# Editing a nanobody against a CdiI immunity protein domain

The target was a CdiI immunity protein domain-containing protein from Actinomycetes.

Target sequence: MIRDQVREFVRLGCPLPSEQDNSEEGDEAFDEMERALHAIEKPVTDEEARLLVTCFGDDDCFGLAWTLLHLVESAPSPVVTSRPADDANTWISRLWMRYQNSLAG

Starting nanobody, numbered sequentially along the chain: QVQLQESGGGLVQAGGSLRLSCAASGRTASKIEIGWFRQAPGKEREFVTAISASAGTTNYADSVKGRFTISRDNAKNTAYLQMNSLKPEDTAVYYCAGIRDLLNAEPSNAAYWGQGTQVTVSS

In silico complex, binder last:
């Protein structure tokens, strides 16, 4: 099941915008997307995590990519379970490395 | 890049109040999440509170809930920390920070730091 708050964020902010976007109209859209992301309560379901993991952009998105990463990691099962390609999105590679590190501990 | 400037620190008696300000400047100042951290002598820097760019989400450390209030004025790109019912234990250097993931309150999640402002609460 995918909750309404997750669907709303995906509608507004998938993928997350780049830090290089700086229009005034972008500010209002950014704020709406930010509120939608923060409205998602942890933990997310495995189905929600599989959707959310597709929403990473190219950079930190002013810290919101870290919020998204922590949401994905709150799911009962890891989403990234095999080593990504060398040219994978940095955030997918980061999810992989953080999962590997959690097994070592 | 974003720059942060704190102000409003000082000496106050226990039970008193102070209001700290954090002025953010730079092209993307309206989109950063702003937090306050503090460091007492001999202790590690600790999370106090944070507010989202839209001001729609806040986070407070348990030790300050009910006494401290964070707000921001996005027309001025300035965050405020209202500190009420101050205790000697609140004595510290208070740092404003641009943070990553305001819901994960770790100093390692700060991307930018201000220079700090001293708050001293006398008994």
């Amino acid at each position: 099941m995918i909750r309404d708050q997750v669907r709303e964020f995906v509608r507004l902010g998938c993928p997350l915008p780049s830090e290089q976007d700086n229009s005034e109209e972008g500010d209002e859209a950014f704020d709406e997307m930010e509120r939608a992301l923060h409205a998602i309560e942890k933990p997310v379901t495995d189905e929600e995590a599989r959707l959310l993991v597709t929403c990473f952009g190219d950079d930190d998105c002013f810290g919101l990519a870290w919020t998204l990463l922590h949401l994905v990691e709150s799911a009962p099962s890891p989403v990234v379970t095999s080593r990504p390609a060398d040219d994978a999105n940095t955030w997918i590679s980061r999810l992989w490395m953080r999962y590997q590190n959690s097994l070592a501990g | 890049q974003v720059q942060l400037q704190e102000s409003g620190g000082g000496l106050v008696q226990a039970g008193g109040s102070l209001r700290l300000s954090c002025a953010a400047s730079g092209r993307t100042a309206s989109k950063i999440e702003i937090g306050w951290f503090r460091q007492a002598p001999g202790k590690e820097r600790e999370f106090v509170t944070a507010i989202s760019a839209s001001a729609g989400t806040t986070n407070y450390a348990d030790s300050v809930k009910g006494r401290f209030t964070i707000s921001r004025d996005n027309a001025k790109n300035t965050a405020y920390l209202q500190m009420n019912s101050l205790k000697p234990e609140d004595t510290a250097v208070y740092y404003c920070a641009g943070i990553r993931d305001l819901l994960n309150a770790e100093p390692s999640n700060a991307a930018y730091w201000g220079q700090g402002t001293q708050v001293t609460v006398s008994s």

All structures and effects on binding came from computation, not experiment.

## Variant 1

Lys31Leu in CDR1, with Ser52Asn and Ser54His in CDR2, was predicted to bind far more weakly. No reliable complex emerged. Binder Lys31 had formed a salt bridge with target Asp27, and both serines had hydrogen-bonded to target Glu34, so these acids may have lost suitable partners.

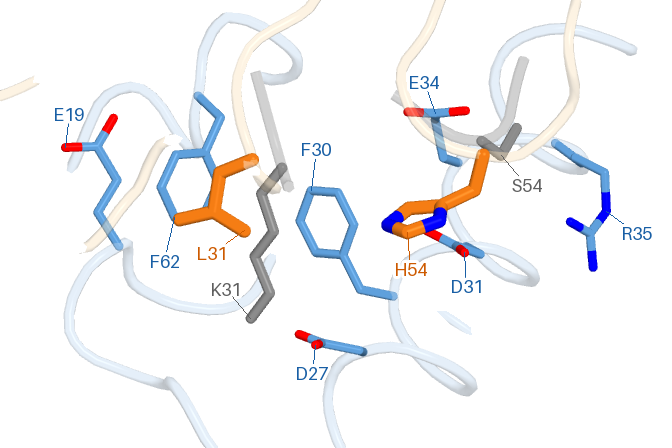
Lys31Leu and Ser54His overlaid on the starting pose, with old side chains gray, new ones orange and target residues, including Asp27 and Glu34, blue. The close-ups each come from a single predicted structure, whose polar contacts are dashed; the discussion ignores those that don't recur across predictions.

## Variant 2

The CDR3 edits Asp101Lys, Leu102Ala and Leu103Thr were expected to reduce affinity greatly. The nanobody could not be placed reliably. Its Asp101 had hydrogen-bonded to target Thr67 and His70, and its Leu102 had rested against target His38. Either charge reversal or lost hydrophobic bulk could have been responsible.

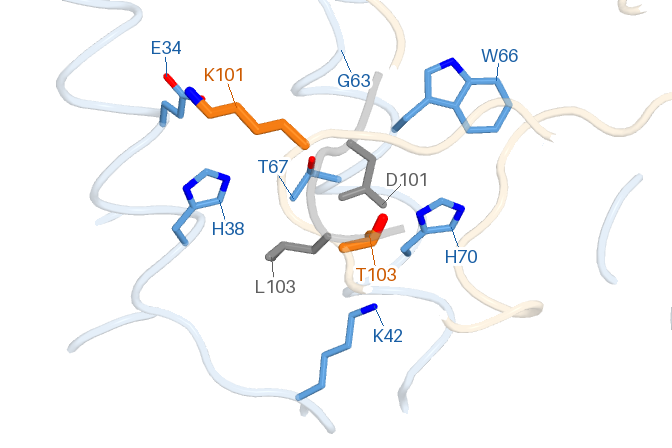
Asp101Lys and Leu103Thr with target His38, Thr67 and His70.

## Variant 3

Glu33Gln in CDR1 and Ser52Gly had a positive predicted effect, making this the template, the design on which further edits were built. Binder Glu33 had hydrogen-bonded to target His38 but sat near the like charge of target Glu34. Both new residues made only glancing contacts, suggesting that relief of repulsion outweighed lost hydrogen bonds, though neither edit was tested alone.

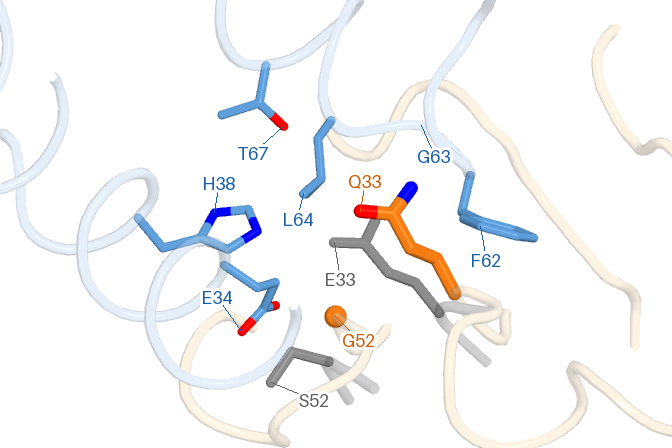
Glu33Gln and Ser52Gly with target Glu34 and His38.

## Variant 4

Gln33Tyr was expected to enhance affinity and was kept. Where glutamine had scarcely reached the target, tyrosine packed against its Glu34, His38 and Gly63 and hydrogen-bonded to His38. The large, neutral ring probably filled space without restoring the repulsion.

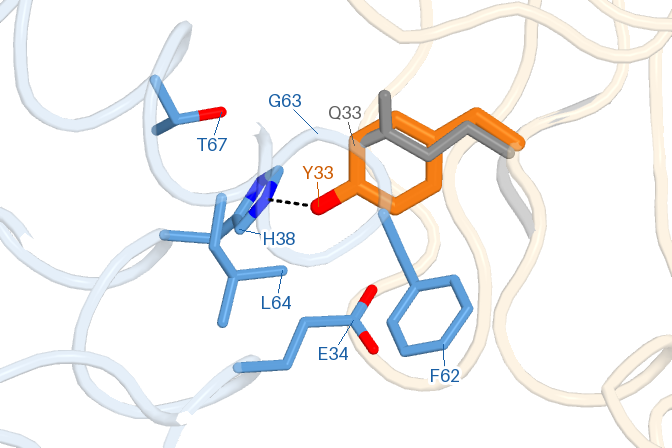
Gln33Tyr with target Glu34, His38 and Gly63.

## Variant 5

With Ile34Met in CDR1, the reversion Gly52Ser and Ile99Val in CDR3, the nanobody was predicted to bind more tightly, and all three entered the template. The restored serine lay against target His38, while binder Tyr33 gained packing with target Leu64 and a hydrogen bond to target Thr67. The methionine made no lasting contact and the valine only grazed target Phe62, so any contribution from them was probably indirect.

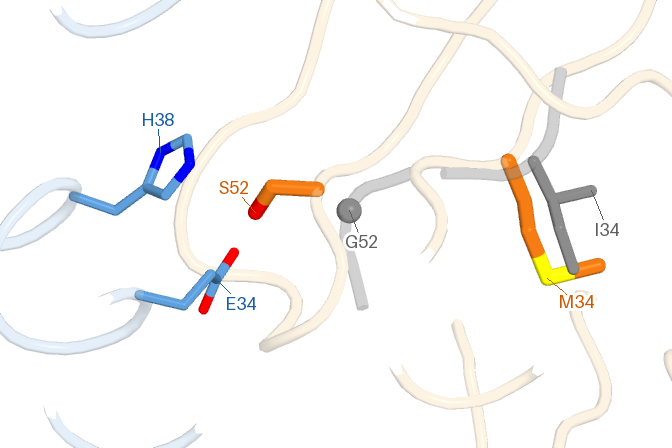
Gly52Ser and Ile34Met with target Glu34 and His38.

## Variant 6

The predicted effect of Thr28Leu in CDR1 was negative. Both side chains packed against target Phe62, so the contacts did not explain the loss.

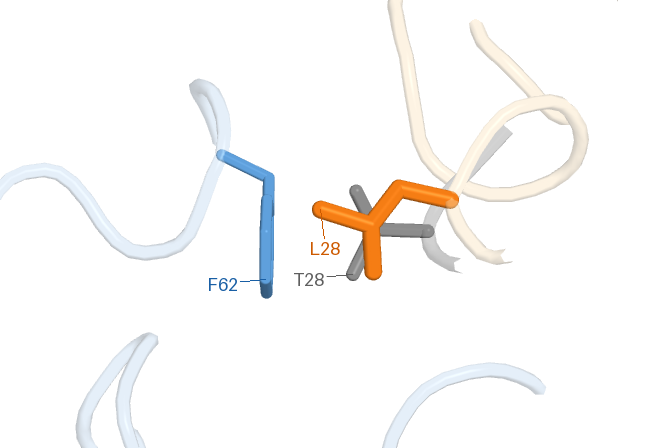
Thr28Leu with target Phe62.

## Variant 7

Ser52Thr was expected to reduce affinity sharply. Threonine kept the contact with target His38 and added a hydrogen bond to target Glu34, but binder Tyr33 lost its contacts with target Gly63 and Thr67. The extra methyl group may have shifted the neighboring interface.

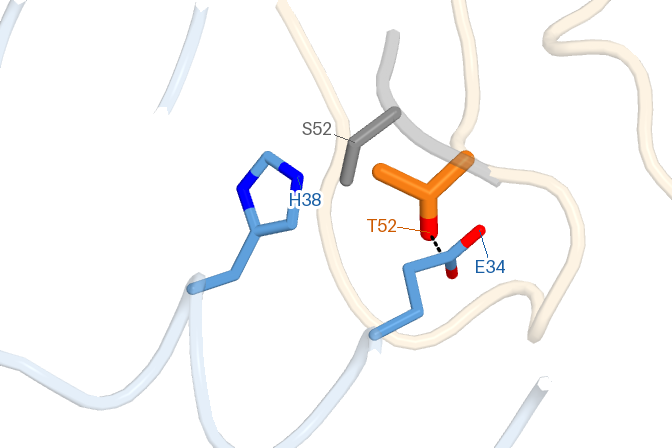
Ser52Thr with target Glu34 and His38.

## Variant 8

Tyr33Thr was predicted to bind much more weakly. Tyrosine had hydrogen-bonded to target His38 and Thr67, whereas threonine merely brushed target Phe62. Binder Arg100 also lost packing against target Phe62 and Gly63. The shorter side chain apparently gave up contacts that nothing replaced.

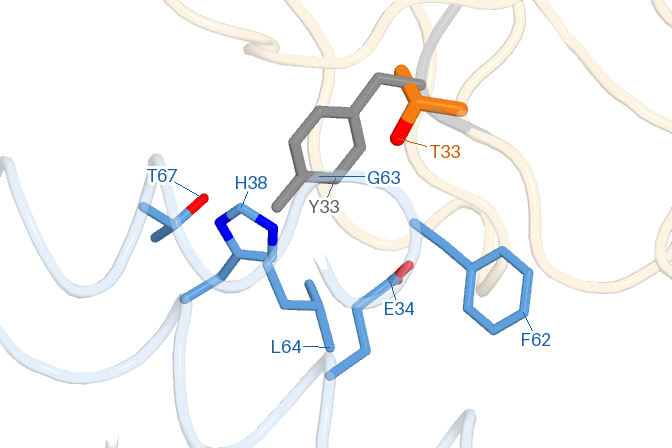
Tyr33Thr with target His38, Phe62 and Thr67.

## Variant 9

Thr28Arg, with Thr57Ala in CDR2, had a strongly negative predicted effect. Arginine added a salt bridge to target Asp27 and hydrogen bonds to target Asp21 and Asn22. However, alanine could not keep threonine's hydrogen bond to target His38, and binder Tyr33 lost its bond to target Thr67. Those losses may have outweighed the gains.

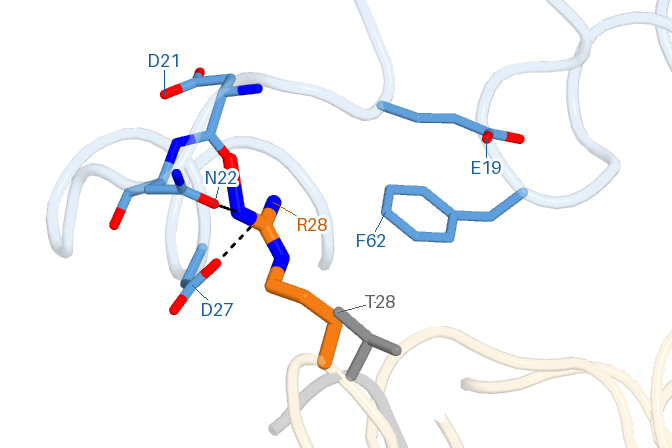
Thr28Arg with target Asp21, Asn22 and Asp27.

## Variant 10

Arg27Met in CDR1 and Leu102Ile were expected to reduce affinity. The arginine had leaned on target Asn22 and the leucine had grazed target His38, but neither replacement held a steady contact. Removing positive charge near an acidic surface may have contributed.

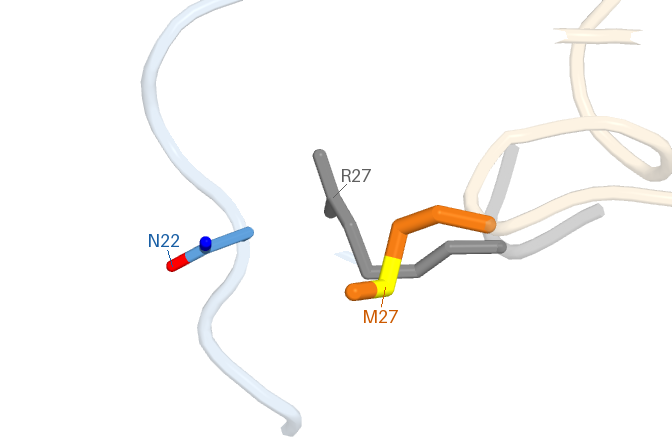
Arg27Met with target Asn22.

## Variant 11

Combining Tyr33Phe and Val99Ala gave a large negative predicted effect. No dependable binding arrangement was found. Phenylalanine lacked the hydroxyl for hydrogen bonding to target His38 and Thr67, while alanine may have supported the base of CDR3 less well than valine.

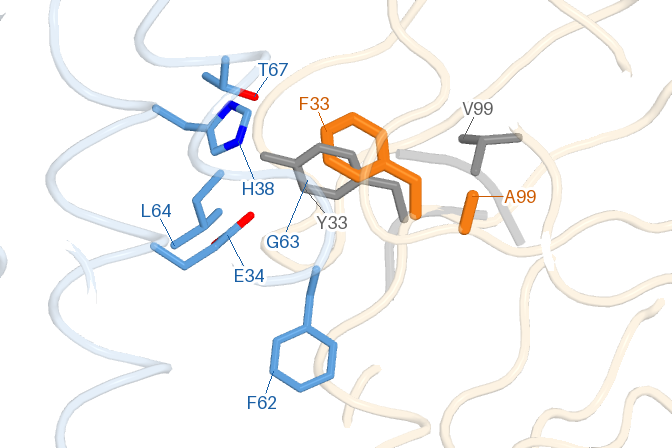
Tyr33Phe and Val99Ala overlaid on the template's pose, with target His38, Phe62 and Thr67.

## Variant 12

Ala53Met in CDR2, with Arg100Phe and Asp101Met in CDR3, was predicted to bind far more weakly. Its placement was uncertain. Binder Arg100 had formed salt bridges with target Glu19 and Asp60, and binder Asp101 a hydrogen bond with target His70, roles poorly suited to hydrophobic side chains. Enlarging binder Ala53 may also have crowded target Glu34.

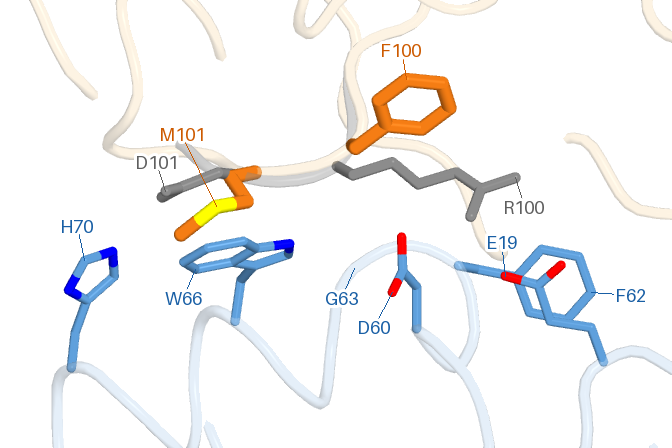
Arg100Phe and Asp101Met overlaid on the template's pose, with target Glu19, Asp60 and His70.

## Variant 13

Tyr33Ala, Ser54Val and Leu103Trp left predicted affinity about unchanged and were not kept. Alanine gave up the tyrosine's contacts, valine packed against target Asp31 and Glu34, and tryptophan, like leucine, met target His70. Binder Ala55 also gained contacts with target Glu34 and His38. Gains elsewhere apparently offset the missing ring.

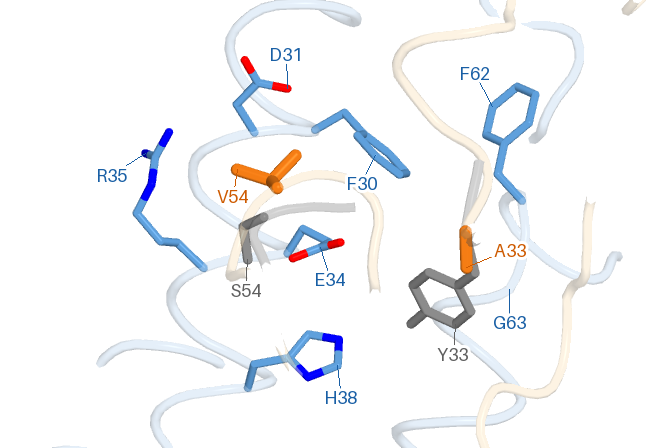
Ser54Val and Tyr33Ala with target Asp31, Glu34 and His38.

## Variant 14

Arg27Ser, Asp101Asn and Leu103Ala were expected to reduce affinity severely. Modelling gave no trustworthy complex. The arginine had touched target Asn22, and both the aspartate and leucine had met target His70, so two separate patches may have weakened together.

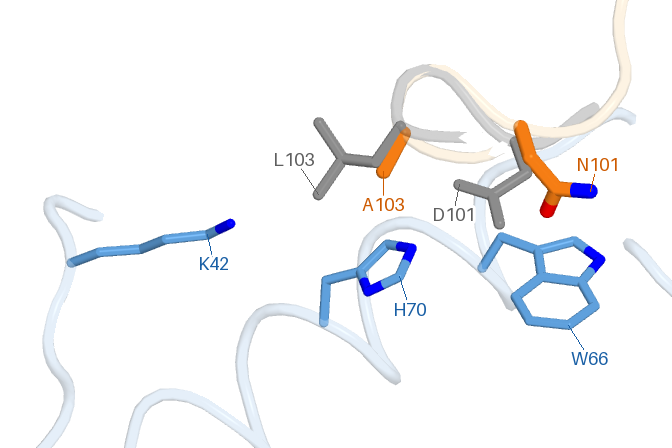
Asp101Asn and Leu103Ala overlaid on the template's pose, with target Trp66 and His70.

## Variant 15

For Asp101Met alone, the predicted effect was strongly negative. This single edit left the nanobody without a reliable placement. Aspartate had packed against target Trp66 and His70 and hydrogen-bonded to the latter, suggesting that the site favored a short, polar acceptor over a longer hydrophobic chain.

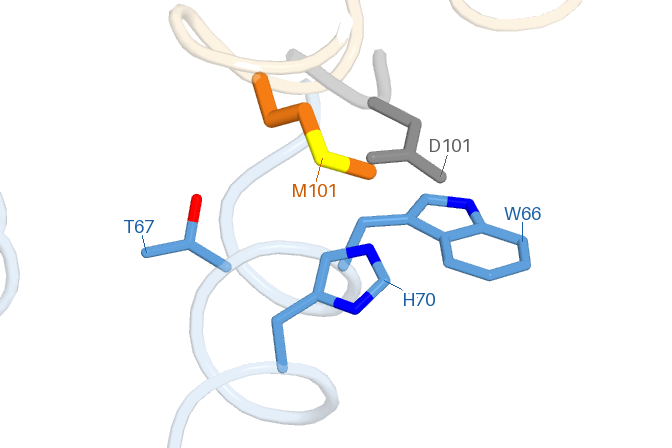
Asp101Met with target Trp66, Thr67 and His70.

## Variant 16

A nanobody carrying Tyr33Trp, Ser52Gly and Asp101Asn was predicted to bind much more weakly. Its contacts could not be established. Tryptophan may have fitted poorly beside target His38, or neutral asparagine may have been an inferior partner for target His70. Glycine had been tolerated earlier.

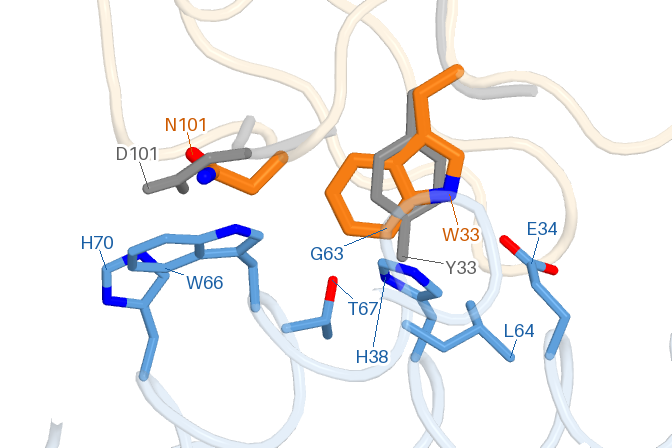
Tyr33Trp and Asp101Asn overlaid on the template's pose, with target His38 and His70.

## Variant 17

Lys31Trp, Tyr33Trp and Leu102Gln together were expected to reduce affinity greatly. Again, no convincing complex formed. The lysine had paired its charge with target Asp27 while lying against target Phe30 and Phe62. Tryptophan could not supply that charge, and two bulky rings may have crowded CDR1.

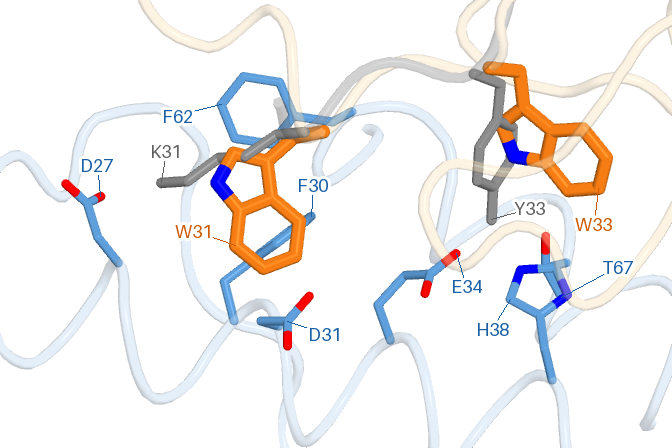
Lys31Trp and Tyr33Trp overlaid on the template's pose, with target Asp27, Phe30 and His38.

## Variant 18

Ser30Arg and Lys31Arg in CDR1, with Ser54Val, were expected to enhance affinity and entered the template. Binder Ser30 had made no stable contact, whereas Arg30 formed salt bridges with target Asp27 and Asp31. Binder Arg31 kept lysine's salt bridge and aromatic neighbors, adding hydrogen bonds to the backbone of target Asp21 and Ser23. Valine traded serine's side-chain hydrogen bond for broader packing across target Asp31, Glu34 and Arg35. Charge matching and packing plausibly both helped, but their shares were not separated.

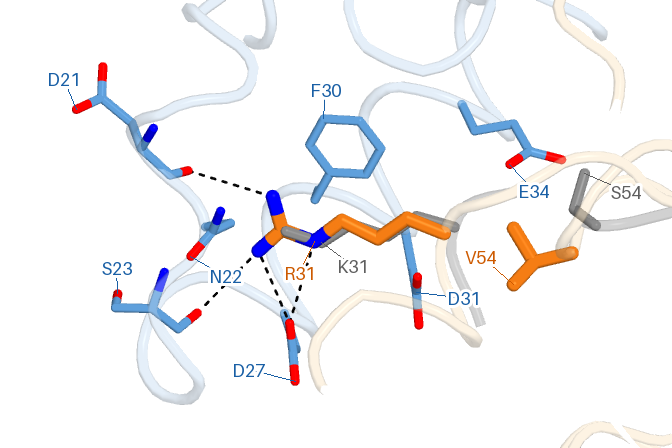
Lys31Arg and Ser54Val with target Asp21, Ser23, Asp27 and Glu34.

## Variant 19

Arg27Ile, Val54Thr and Arg100Gln had a large negative predicted effect. Isoleucine lost the arginine's contacts, including a salt bridge to target Asp27. Glutamine kept its predecessor's packing but replaced salt bridges to target Glu19 and Asp60 with a hydrogen bond to Glu19. Threonine's added hydrogen bond to target Glu34 apparently could not compensate for the lost charge pairs.

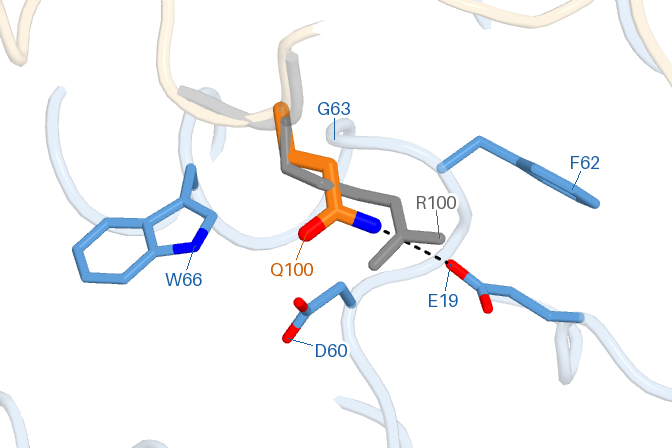
Arg100Gln with target Glu19, Asp60 and Phe62.

## The final design

Variant 18 was the best overall and was predicted to bind far more tightly than the starting nanobody. It carried Ser30Arg, Lys31Arg, Glu33Tyr, Ile34Met, Ser54Val and Ile99Val.

Final sequence: QVQLQESGGGLVQAGGSLRLSCAASGRTARRIYMGWFRQAPGKEREFVTAISAVAGTTNYADSVKGRFTISRDNAKNTAYLQMNSLKPEDTAVYYCAGVRDLLNAEPSNAAYWGQGTQVTVSS

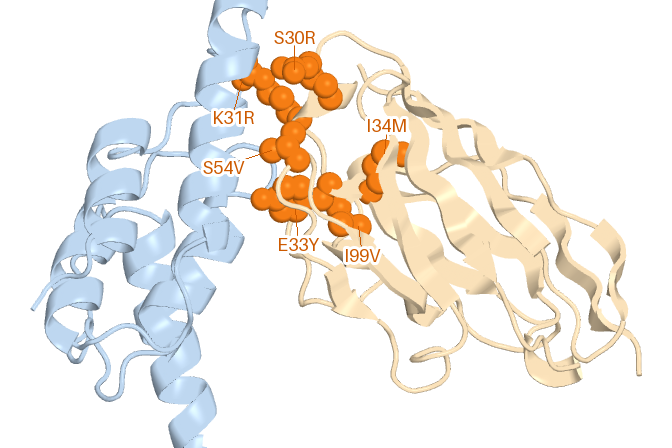
The final complex, with the target pale blue, the binder pale orange and side chains differing from the start as orange spheres.

## What this target wants from a binder

The predictions favored positive charge facing the target's acidic patches: arginines at binder positions 27, 30 and 31 around target Asp27, and at binder position 100 beside target Glu19 and Asp60. Near target Glu34 and His38, they favored neutral binder residues: tyrosine at 33, a compact serine at 52, valine at 54 and threonine at 57. Binder Asp101 suited target His70, and every variant replacing it fared far worse.

The predictions argued against stripping these charges, placing an acid beside target Glu34, putting threonine at binder position 52 or leucine at 28, and shrinking binder Tyr33 without compensation elsewhere. New hydrogen bonds and salt bridges did not ensure tighter predicted binding when established contacts were lost along the way.